The target is a B3 domain-containing protein from Corchorus olitorius, possibly just one domain of it.

Target sequence: MPENFRKCIEELGGIDINLVMHKVIYDTDLSKTHSRLSMTIKKFLNKFFSDDEERKFMRDKESKEVKLVEPCLRVSKVNMTSWLIGGSDAFVFNNQWNQIVVNNPDTLKTMAIFQIWSFWVPRQLEKPDLGFALIKVGDVPDKESDVKS

Starting binder sequence: PSEIRRLLRELVRAAREGDERRVEAVKRELVRILRRATGIPEARLEIILAAAENIEDEGQFERFFNPIMRAVERARNQ

Predicted complex (target, then binder):
């Protein structure tokens, strides 16, 4: 994790920082009509919910507001809910997702590769807040800069 | 080129089946081939192939495979 992202998460009070997945950005993640980022649960490297919490979240069709550290280091809030996509359970960021794309035009592009990290922000007398960071780590190879003439 | 397609399909299949040993073996072979064919650093190829494990359908596969082959062709022309 880059130091600027770690510093940002720590300034929010974030703990239990874990890599959730590598996510390729597809056209459907950038579609203004779909307005969501999908995260297929079976592809998670590390889970942020226990199995019981995950089942309850999906069973109750919950929508949870989560903190988001954007690729540009802006801190926003997005809704997270669960969908069944192509026969696989996924969490999605929705509702505010189009604004996140508008905020990050240089990084949120088709075939960019992101790491999605989770963290928790403890609160006194309340359940901790869930947060995520979206960190661009590469592209599927199409850039001239990797092959010099 | 047809070898890269076959290995990428094998990676996706092995990942879907949860065959971790096969995933690692195919990733090592793909890194070896693609590093030689494109000059892309191993660290970048590891990230790319980790992302490829998450390919869910044929459309995503082609969207992943085609840029890789463009990189191979670009390297050949230099």
């Amino acid at each position: 994790m880059p130091e600027n992202f770690r510093k940002c998460i720590e300034e929010l009070g974030g703990i239990d920082i874990n890599l959730v997945m590598h996510k390729v950005i597809y056209d459907t993640d950038l579609s203004k009509t779909h307005s969501r980022l999908s995260m297929t649960i079976k592809k998670f490297l590390n889970k942020f919910f226990s199995d019981d919490e995950e089942r309850k979240f999906m069973r109750d069709k919950e929508s949870k507001e989560v903190k988001l550290v954007e690729p540009c280091l802006r801190v926003s809030k997005v809704n997270m809910t669960s969908w069944l996509i192509g026969g696989s359970d996924a969490f999605v960021f929705n509702n505010q997702w189009n604004q996140i794309v508008v905020n990050n035009p240089d990084t949120l592009k088709t075939m960019a590769i992101f790491q999605i990290w989770s963290f928790w922000v403890p609160r006194q007398l309340e359940k901790p807040d869930l947060g995520f960071a979206l960190i661009k780590v590469g592209d599927v190879p199409d850039k001239e800069s990797d092959v010099k003439s | 080129p047809s070898e890269i397609r076959r290995l990428l399909r094998e990676l996706v299949r092995a990942a879907r089946e949860g065959d971790e040993r096969r995933v690692e073996a195919v990733k090592r072979e793909l890194v070896r081939i693609l590093r030689r064919a494109t000059g892309i650093p191993e660290a970048r190829l590891e990230i790319i192939l980790a992302a490829a494990e998450n390919i869910e359908d044929e459309g995503q596969f082609e969207r992943f495979f085609n840029p890789i082959m463009r990189a191979v062709e670009r390297a050949r022309n230099q």

All structures and outcomes here are computed predictions, plausible but unverified by measurement.

## Design 1

Do the binder mutations E53D, R70K and A75G improve, impair or maintain binding? They likely impair it, so the starting design remains the template, the best so far.

In the template, E53's backbone hydrogen-bonds to target K43, R70 forms a salt bridge with target D142, and A75 grazes target V147. The variant cannot be placed reliably. Both charges survive, but shorter side chains and a helix-loosening glycine may cost something.

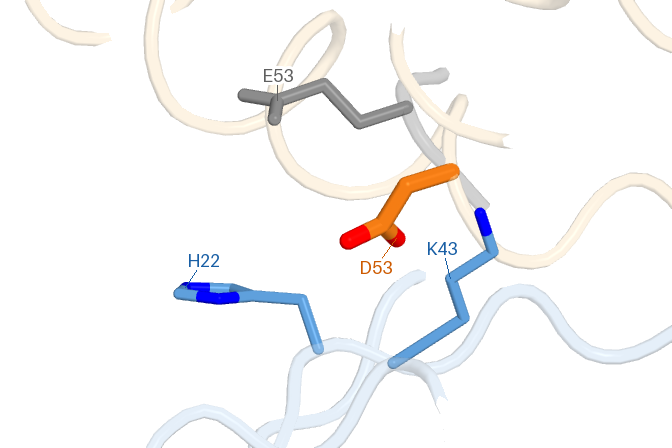
E53D near target H22 and K43, with the old side chain gray, the new one orange and target residues blue. The close-ups each come from a single predicted structure, whose polar contacts are dashed; the description keeps to bonds found in a majority of the models.

## Design 2

Could you say whether E53L, Q60E and P67D are likely to hurt the interaction? Yes, they likely hurt it badly, and the template stays.

Besides E53, this alters two residues of the binder's fourth helix: Q60, which lies against target Y26, and P67, against target V140. No dependable pose emerges. The added acids may be unwelcome near target D27 and D142.

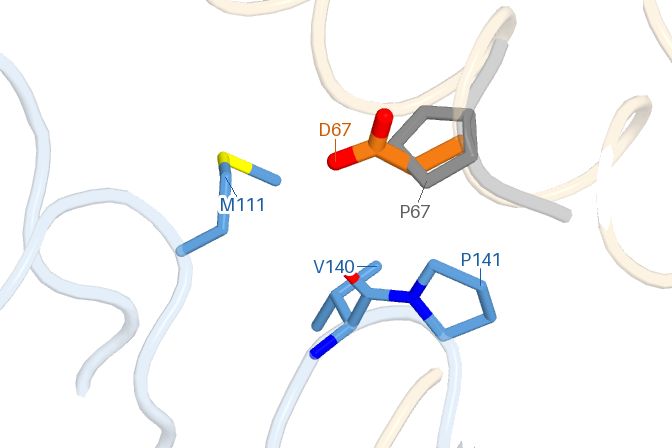
P67D with target M111, V140 and P141.

## Design 3

In what direction, if any, would Q60S and P67I move binding? Sharply downward, by prediction, so neither is kept.

Serine may be too short to reach target Y26, while branched isoleucine may fit poorly against target V140. With the binder's placement uncertain, neither explanation can be checked.

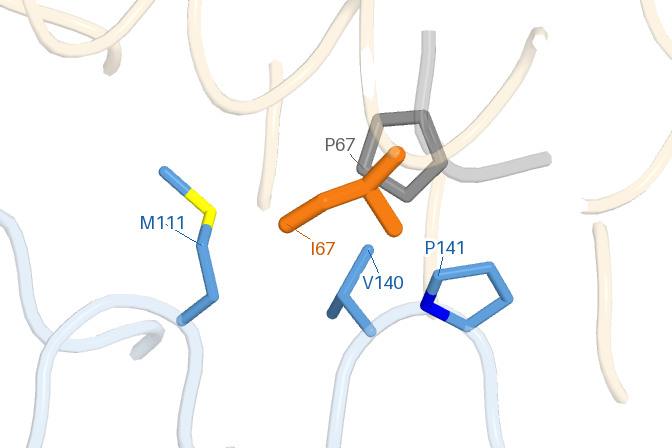
P67I with target M111, V140 and P141.

## Design 4

Does the R44T, A51G variant bind less well than the template? Yes, it is predicted to bind far less well and is dropped.

In the binder's third helix, R44 pairs with target D146 and A51 rests on target I113. Threonine cannot form that salt bridge, and glycine lacks alanine's methyl group. Either loss could explain why no convincing complex forms in the model.

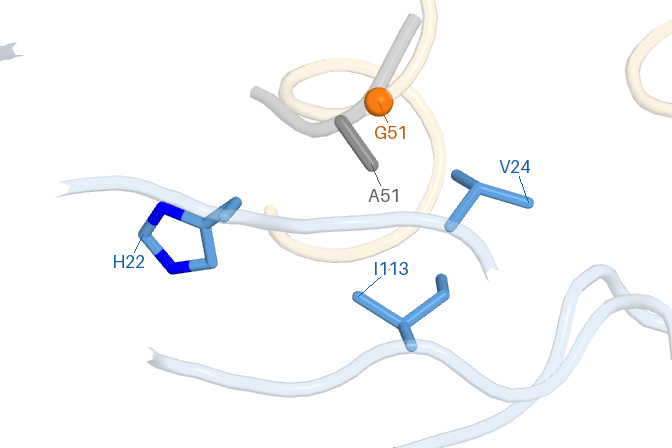
A51G laid onto the earlier design's pose, with target H22, V24 and I113.

## Design 5

Would the binder bind better or worse after T38V, A51E and R70K? Much worse, the model suggests, leaving the template unchanged.

T38, in the second helix, only brushes target V147, and R70K again shortens the partner of target D142. A51E puts a larger, charged group against hydrophobic target I113. That is a plausible culprit, though the variant has no trustworthy pose to confirm it.

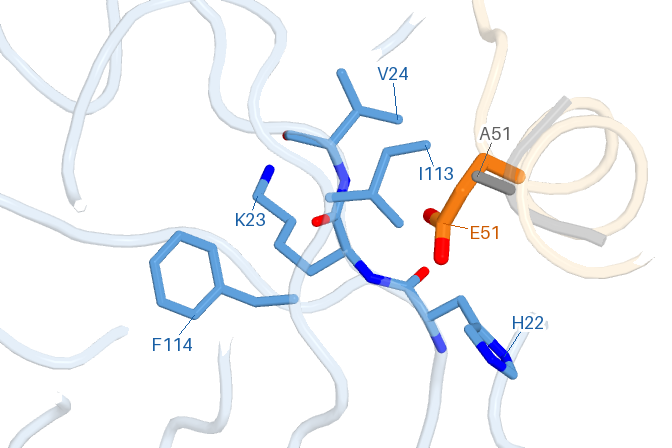
A51E laid onto the earlier design's pose, with target H22, K23, V24, I113 and F114.

## Design 6

Estimate whether R16F and P67S improve, impair or maintain binding. They likely improve it, and this design becomes the template.

R16, in the first helix, has no lasting target contact, whereas F16 lies against target K42. S67 trades proline's packing on target V140 for a hydrogen bond to target D142, and removing proline may also steady the helix. Binder R63 switches its salt bridge from target D27 to D142, and binder E56 gains a hydrogen bond to target S38. Either mutation could carry the gain.

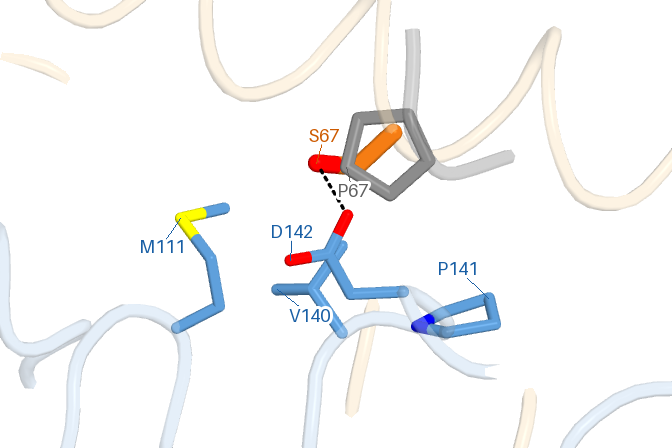
P67S with target M111, V140, P141 and D142.

## Design 7

Are Q60H and R63F likely to hurt the interaction? Yes, probably severely, so both are discarded.

Q60 and R63 both lean on target Y26, and R63 also touches target M111 and pairs with target D142. Two rigid rings may fit poorly in place of these flexible chains, and phenylalanine forfeits the charge. The new contacts cannot be predicted reliably.

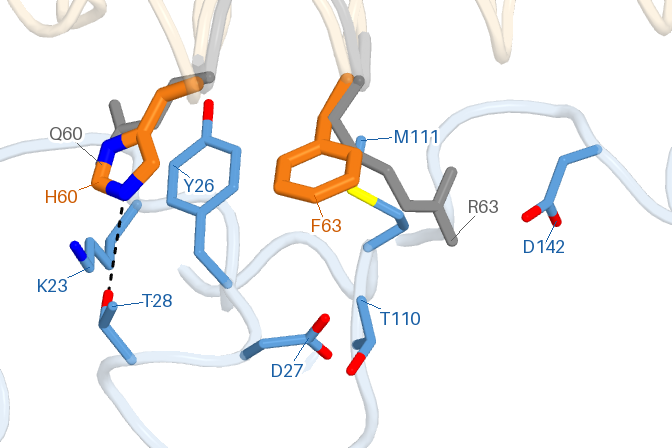
R63F and Q60H with target K23, Y26, D27, T28, T110, M111 and D142.

## Design 8

Which way would Q60M and S67N move binding? Steeply downward, in the model, and the template holds.

Methionine removes the polar tip of the residue beside target Y26. Asparagine can still donate hydrogen bonds, but may not match serine's geometry at target D142. The pose is too uncertain to separate these possibilities.

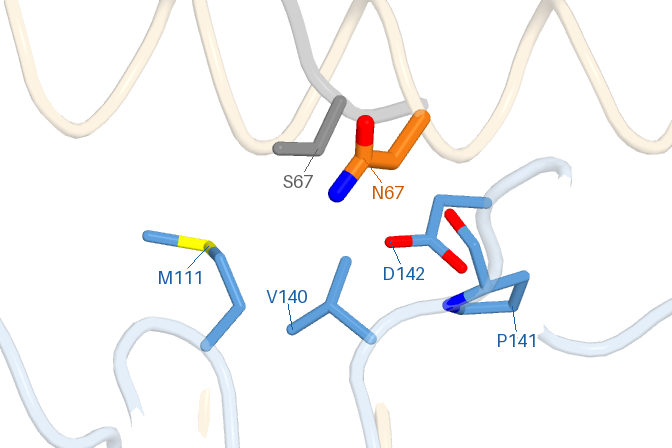
S67N with target M111, V140, P141 and D142.

## Design 9

Does the G39F, I48V, R74I variant bind less well than the template? No, it is predicted to bind far better and becomes the new template.

In a binder loop, F39 just reaches target S149, where glycine has no steady contact. V48 keeps isoleucine's packing on target I113 and P141. I74, in the fourth helix, loses arginine's hydrogen bond to the backbone of target K143 but still lies against target K143, E144 and V147, whose nonpolar portions may suit it.

Binder R44 gains a hydrogen bond to the backbone of target D139, while binder R63 and S67 lose their bonds to target D142. No single mutation can be credited.

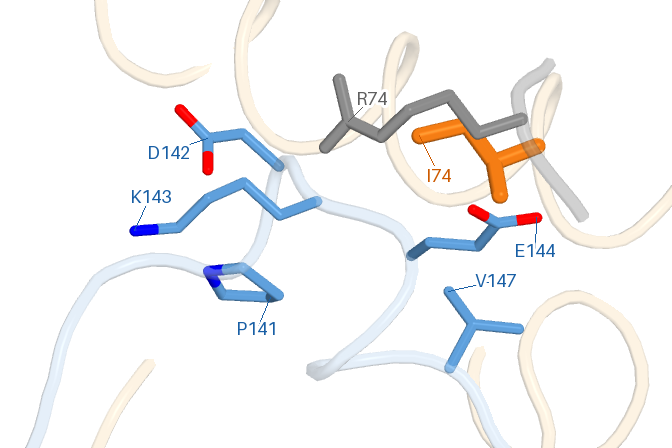
R74I with target P141, D142, K143, E144 and V147.

## Design 10

Would binding be better or worse after E56D and F64R? Far worse, by prediction, so neither carries forward.

From a binder loop, E56 hydrogen-bonds to target S38 and T40, which the shorter aspartate may not reach. F64 covers target V140, a hydrophobic surface ill suited to arginine's charge. The model finds no settled arrangement for the variant.

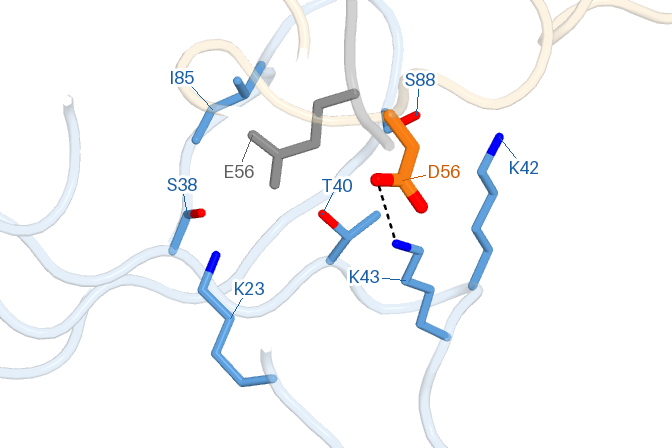
E56D with target K23, S38, T40, K42, K43, I85 and S88.

## Design 11

Do A15L and Q60N improve, impair or maintain binding? They likely impair it greatly and are rejected.

A15, in the first helix, hydrogen-bonds through its backbone to target K43, and a bulkier leucine could disturb that approach. Asparagine keeps Q60's amide but has less reach toward target Y26. Without a credible pose, both ideas remain inferences.

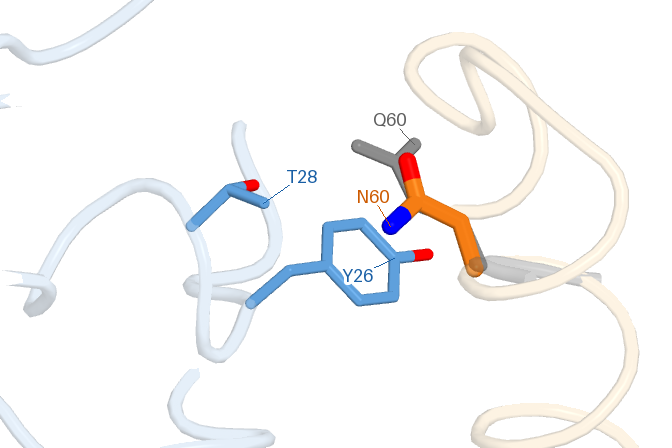
Q60N with target Y26 and T28.

## Design 12

Could you say whether F39W, N54Q and S67Y are likely to hurt the interaction? Yes, they likely do, and the template stays.

W39 loses the light touch on target S149. At the end of the third helix, Q54 still packs against target M21 and K43, but its hydrogen bond moves from the backbone of target H22 to that of K43. Y67 presses on target M111, V140 and D142, which serine only skims. Binder E56 loses its bond to target S38, so the extra bulk may displace useful polar contacts.

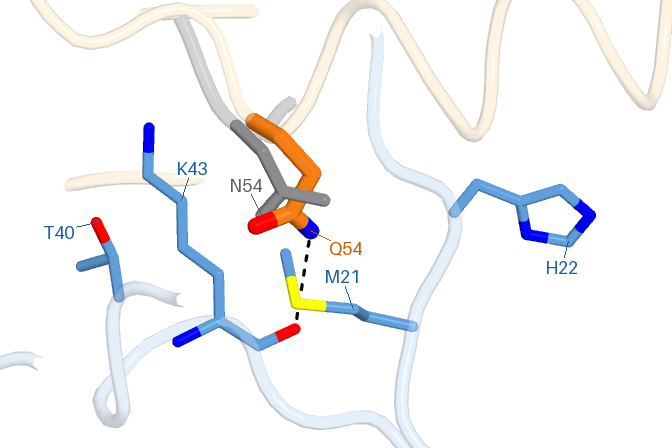
N54Q with target M21, H22, T40 and K43.

## Design 13

In what direction, if any, would R35H and E53I move binding? Upward, according to the model, making this the template.

Position 35, in the second helix, has no steady target contact before or after. E53 only grazes target K43, whereas the backbones of binder I53 and I55 now hydrogen-bond to it, replacing the bond from binder A15. Since these bonds use no binder side chain, any benefit is probably indirect, and the contacts do not show which mutation supplies it.

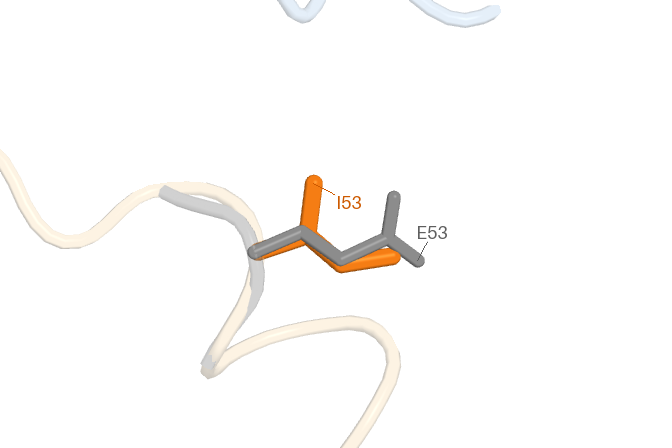
E53I, with no target residue close enough to be drawn.

## Design 14

Does the E20I, A50V, Q78D variant bind less well than the template? Yes, much less well by prediction, so it is set aside.

Position 20, in the second helix, makes no lasting target contact either way. V50 rests on target H22 as alanine does. At the binder's tail, Q78 brushes target V147, K148 and S149, while D78 brushes only K148. Binder F64 loses contact with target V24, but these modest shifts do not explain so large a drop.

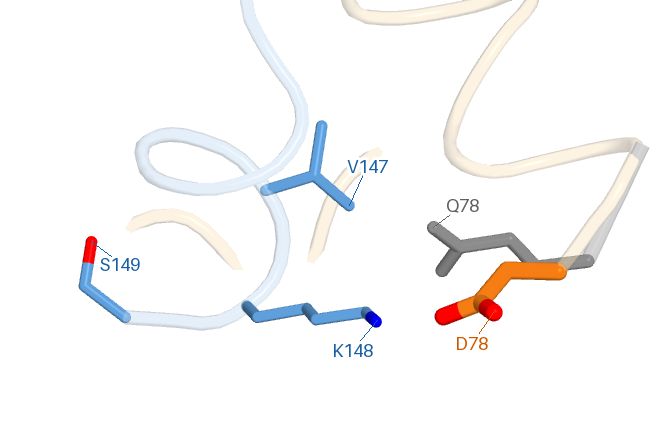
Q78D with target V147, K148 and S149.

## Design 15

Would the binder bind better or worse after Q60L and I68V? Worse, the prediction suggests, and neither is kept.

L60 extends its packing from target Y26 to V24 and M111, and its backbone hydrogen-bonds to Y26. In the same helix, however, V68 barely reaches target V140 and P141, which isoleucine covers. Binder F64 loses target V24, and binder I55 and E56 lose their bonds to target K43 and S38. Added contact in one spot seems to cost fit elsewhere.

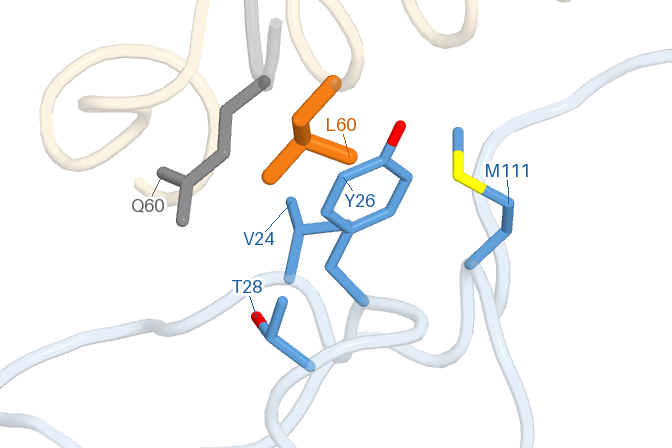
Q60L with target V24, Y26, T28 and M111.

## Design 16

Estimate whether E20I and R44E improve, impair or maintain binding. They likely impair it heavily, so the template stands.

R44 forms a salt bridge with target D146 and a hydrogen bond to the backbone of target D139. E44 loses both and merely grazes target K148. Charge reversal beside these acids is the likelier cause, although I20, still without steady target contact, also appears in design 14 and cannot be cleared.

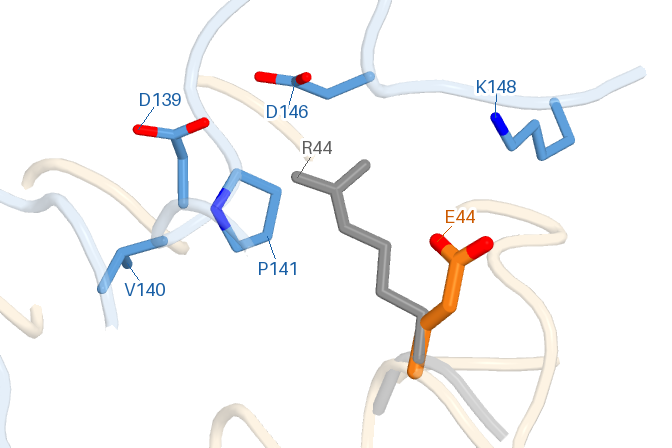
R44E with target D139, V140, P141, D146 and K148.

## Design 17

Are P41I and S67K likely to hurt the interaction? Yes, they probably do, and both are dropped.

In a binder loop, I41 lies against target S149, where proline brushes target K148. K67 packs against target M111 and V140 and pairs with target D142, but gives up serine's hydrogen bond to the backbone of target P141. Binder R63 loses contact with target M111. Lysine may crowd its neighbor, or the loop may need proline's rigidity.

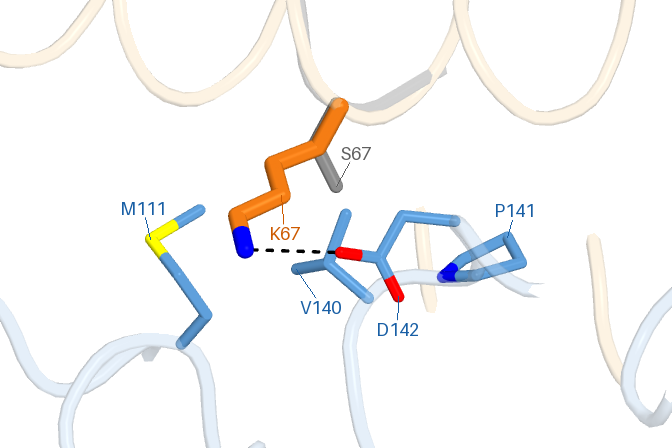
S67K with target M111, V140, P141 and D142.

## Design 18

Which way would V48I and I74R move binding? Far downward, by prediction, leaving the template in place.

Both undo mutations from design 9. I48 keeps target I113 but loses P141, and R74 only skims target D142, K143 and V147, where isoleucine packs on K143, E144 and V147. Binder R44 also loses its salt bridge to target D146. This suggests that V48, I74 or both matter even with F39 present.

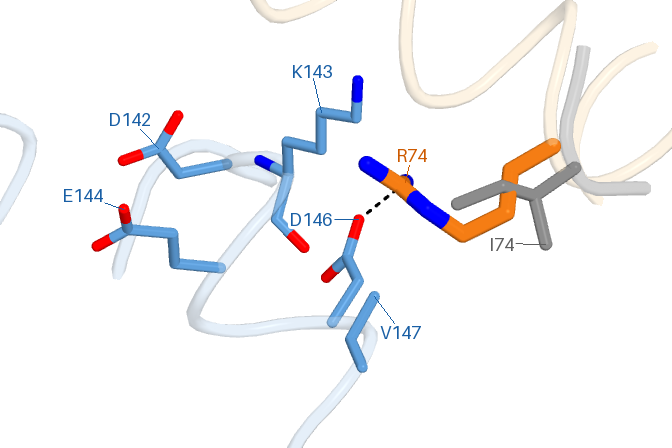
I74R with target D142, K143, E144, D146 and V147.

## Design 19

Does the Q60L, I74V variant bind less well than the template? Yes, it is expected to bind far less well and is not kept.

L60 again spreads over target V24, Y26 and M111, with the same losses at binder I55, E56 and F64 as in design 15. V74 retains target E144 but loses K143 and V147. Both designs share Q60L, so the larger drop here suggests that shortening I74 costs more than shortening I68.

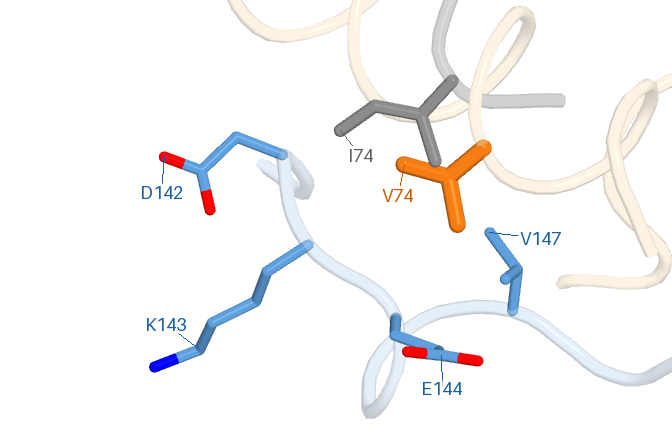
I74V with target D142, K143, E144 and V147.

## What the predictions favor

The best overall is design 13, predicted to bind far better than the start, with a confidently modelled interface. It carries R16F, R35H, G39F, I48V, E53I, P67S and R74I.

Final binder sequence: PSEIRRLLRELVRAAFEGDERRVEAVKRELVRILHRATFIPEARLEIVLAAAINIEDEGQFERFFNSIMRAVEIARNQ

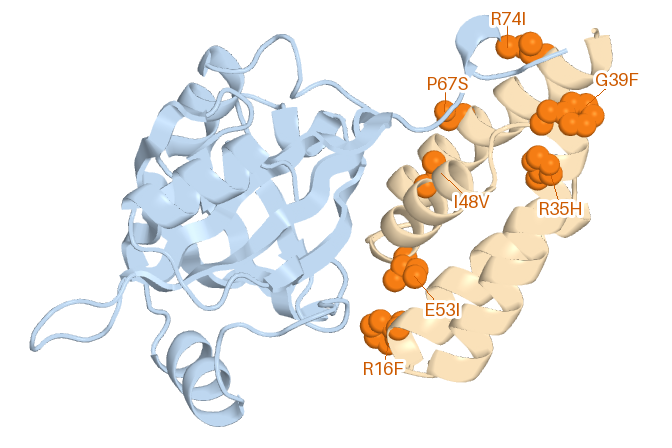
The final complex, with the target pale blue, the binder pale orange and side chains that differ from the start as orange spheres.

The predictions favor a nonpolar face on the binder's third and fourth helices. Small A50 and A51 sit against target H22, with A51 and V48 on target I113. F64 covers target V24, M111 and V140, while V48, I68 and A71 gather around target P141. I74 extends this face to target K143, E144 and V147.

Around it, they favor polar side chains of the right reach: binder R44 for target D146 and the D139 backbone, R70 for target D142, N54 for the target H22 backbone, and E56 for target S38 and T40. Binder Q60 and R63 lie against target Y26, and a small serine at 67 bonds to the target P141 backbone.

Because mutations always come in groups, the warnings are inferences. The predictions argue against replacing binder Q60 or R44, putting charge at 51 or 64, shortening 56, 68 or 74, and using anything bulkier than serine at 67.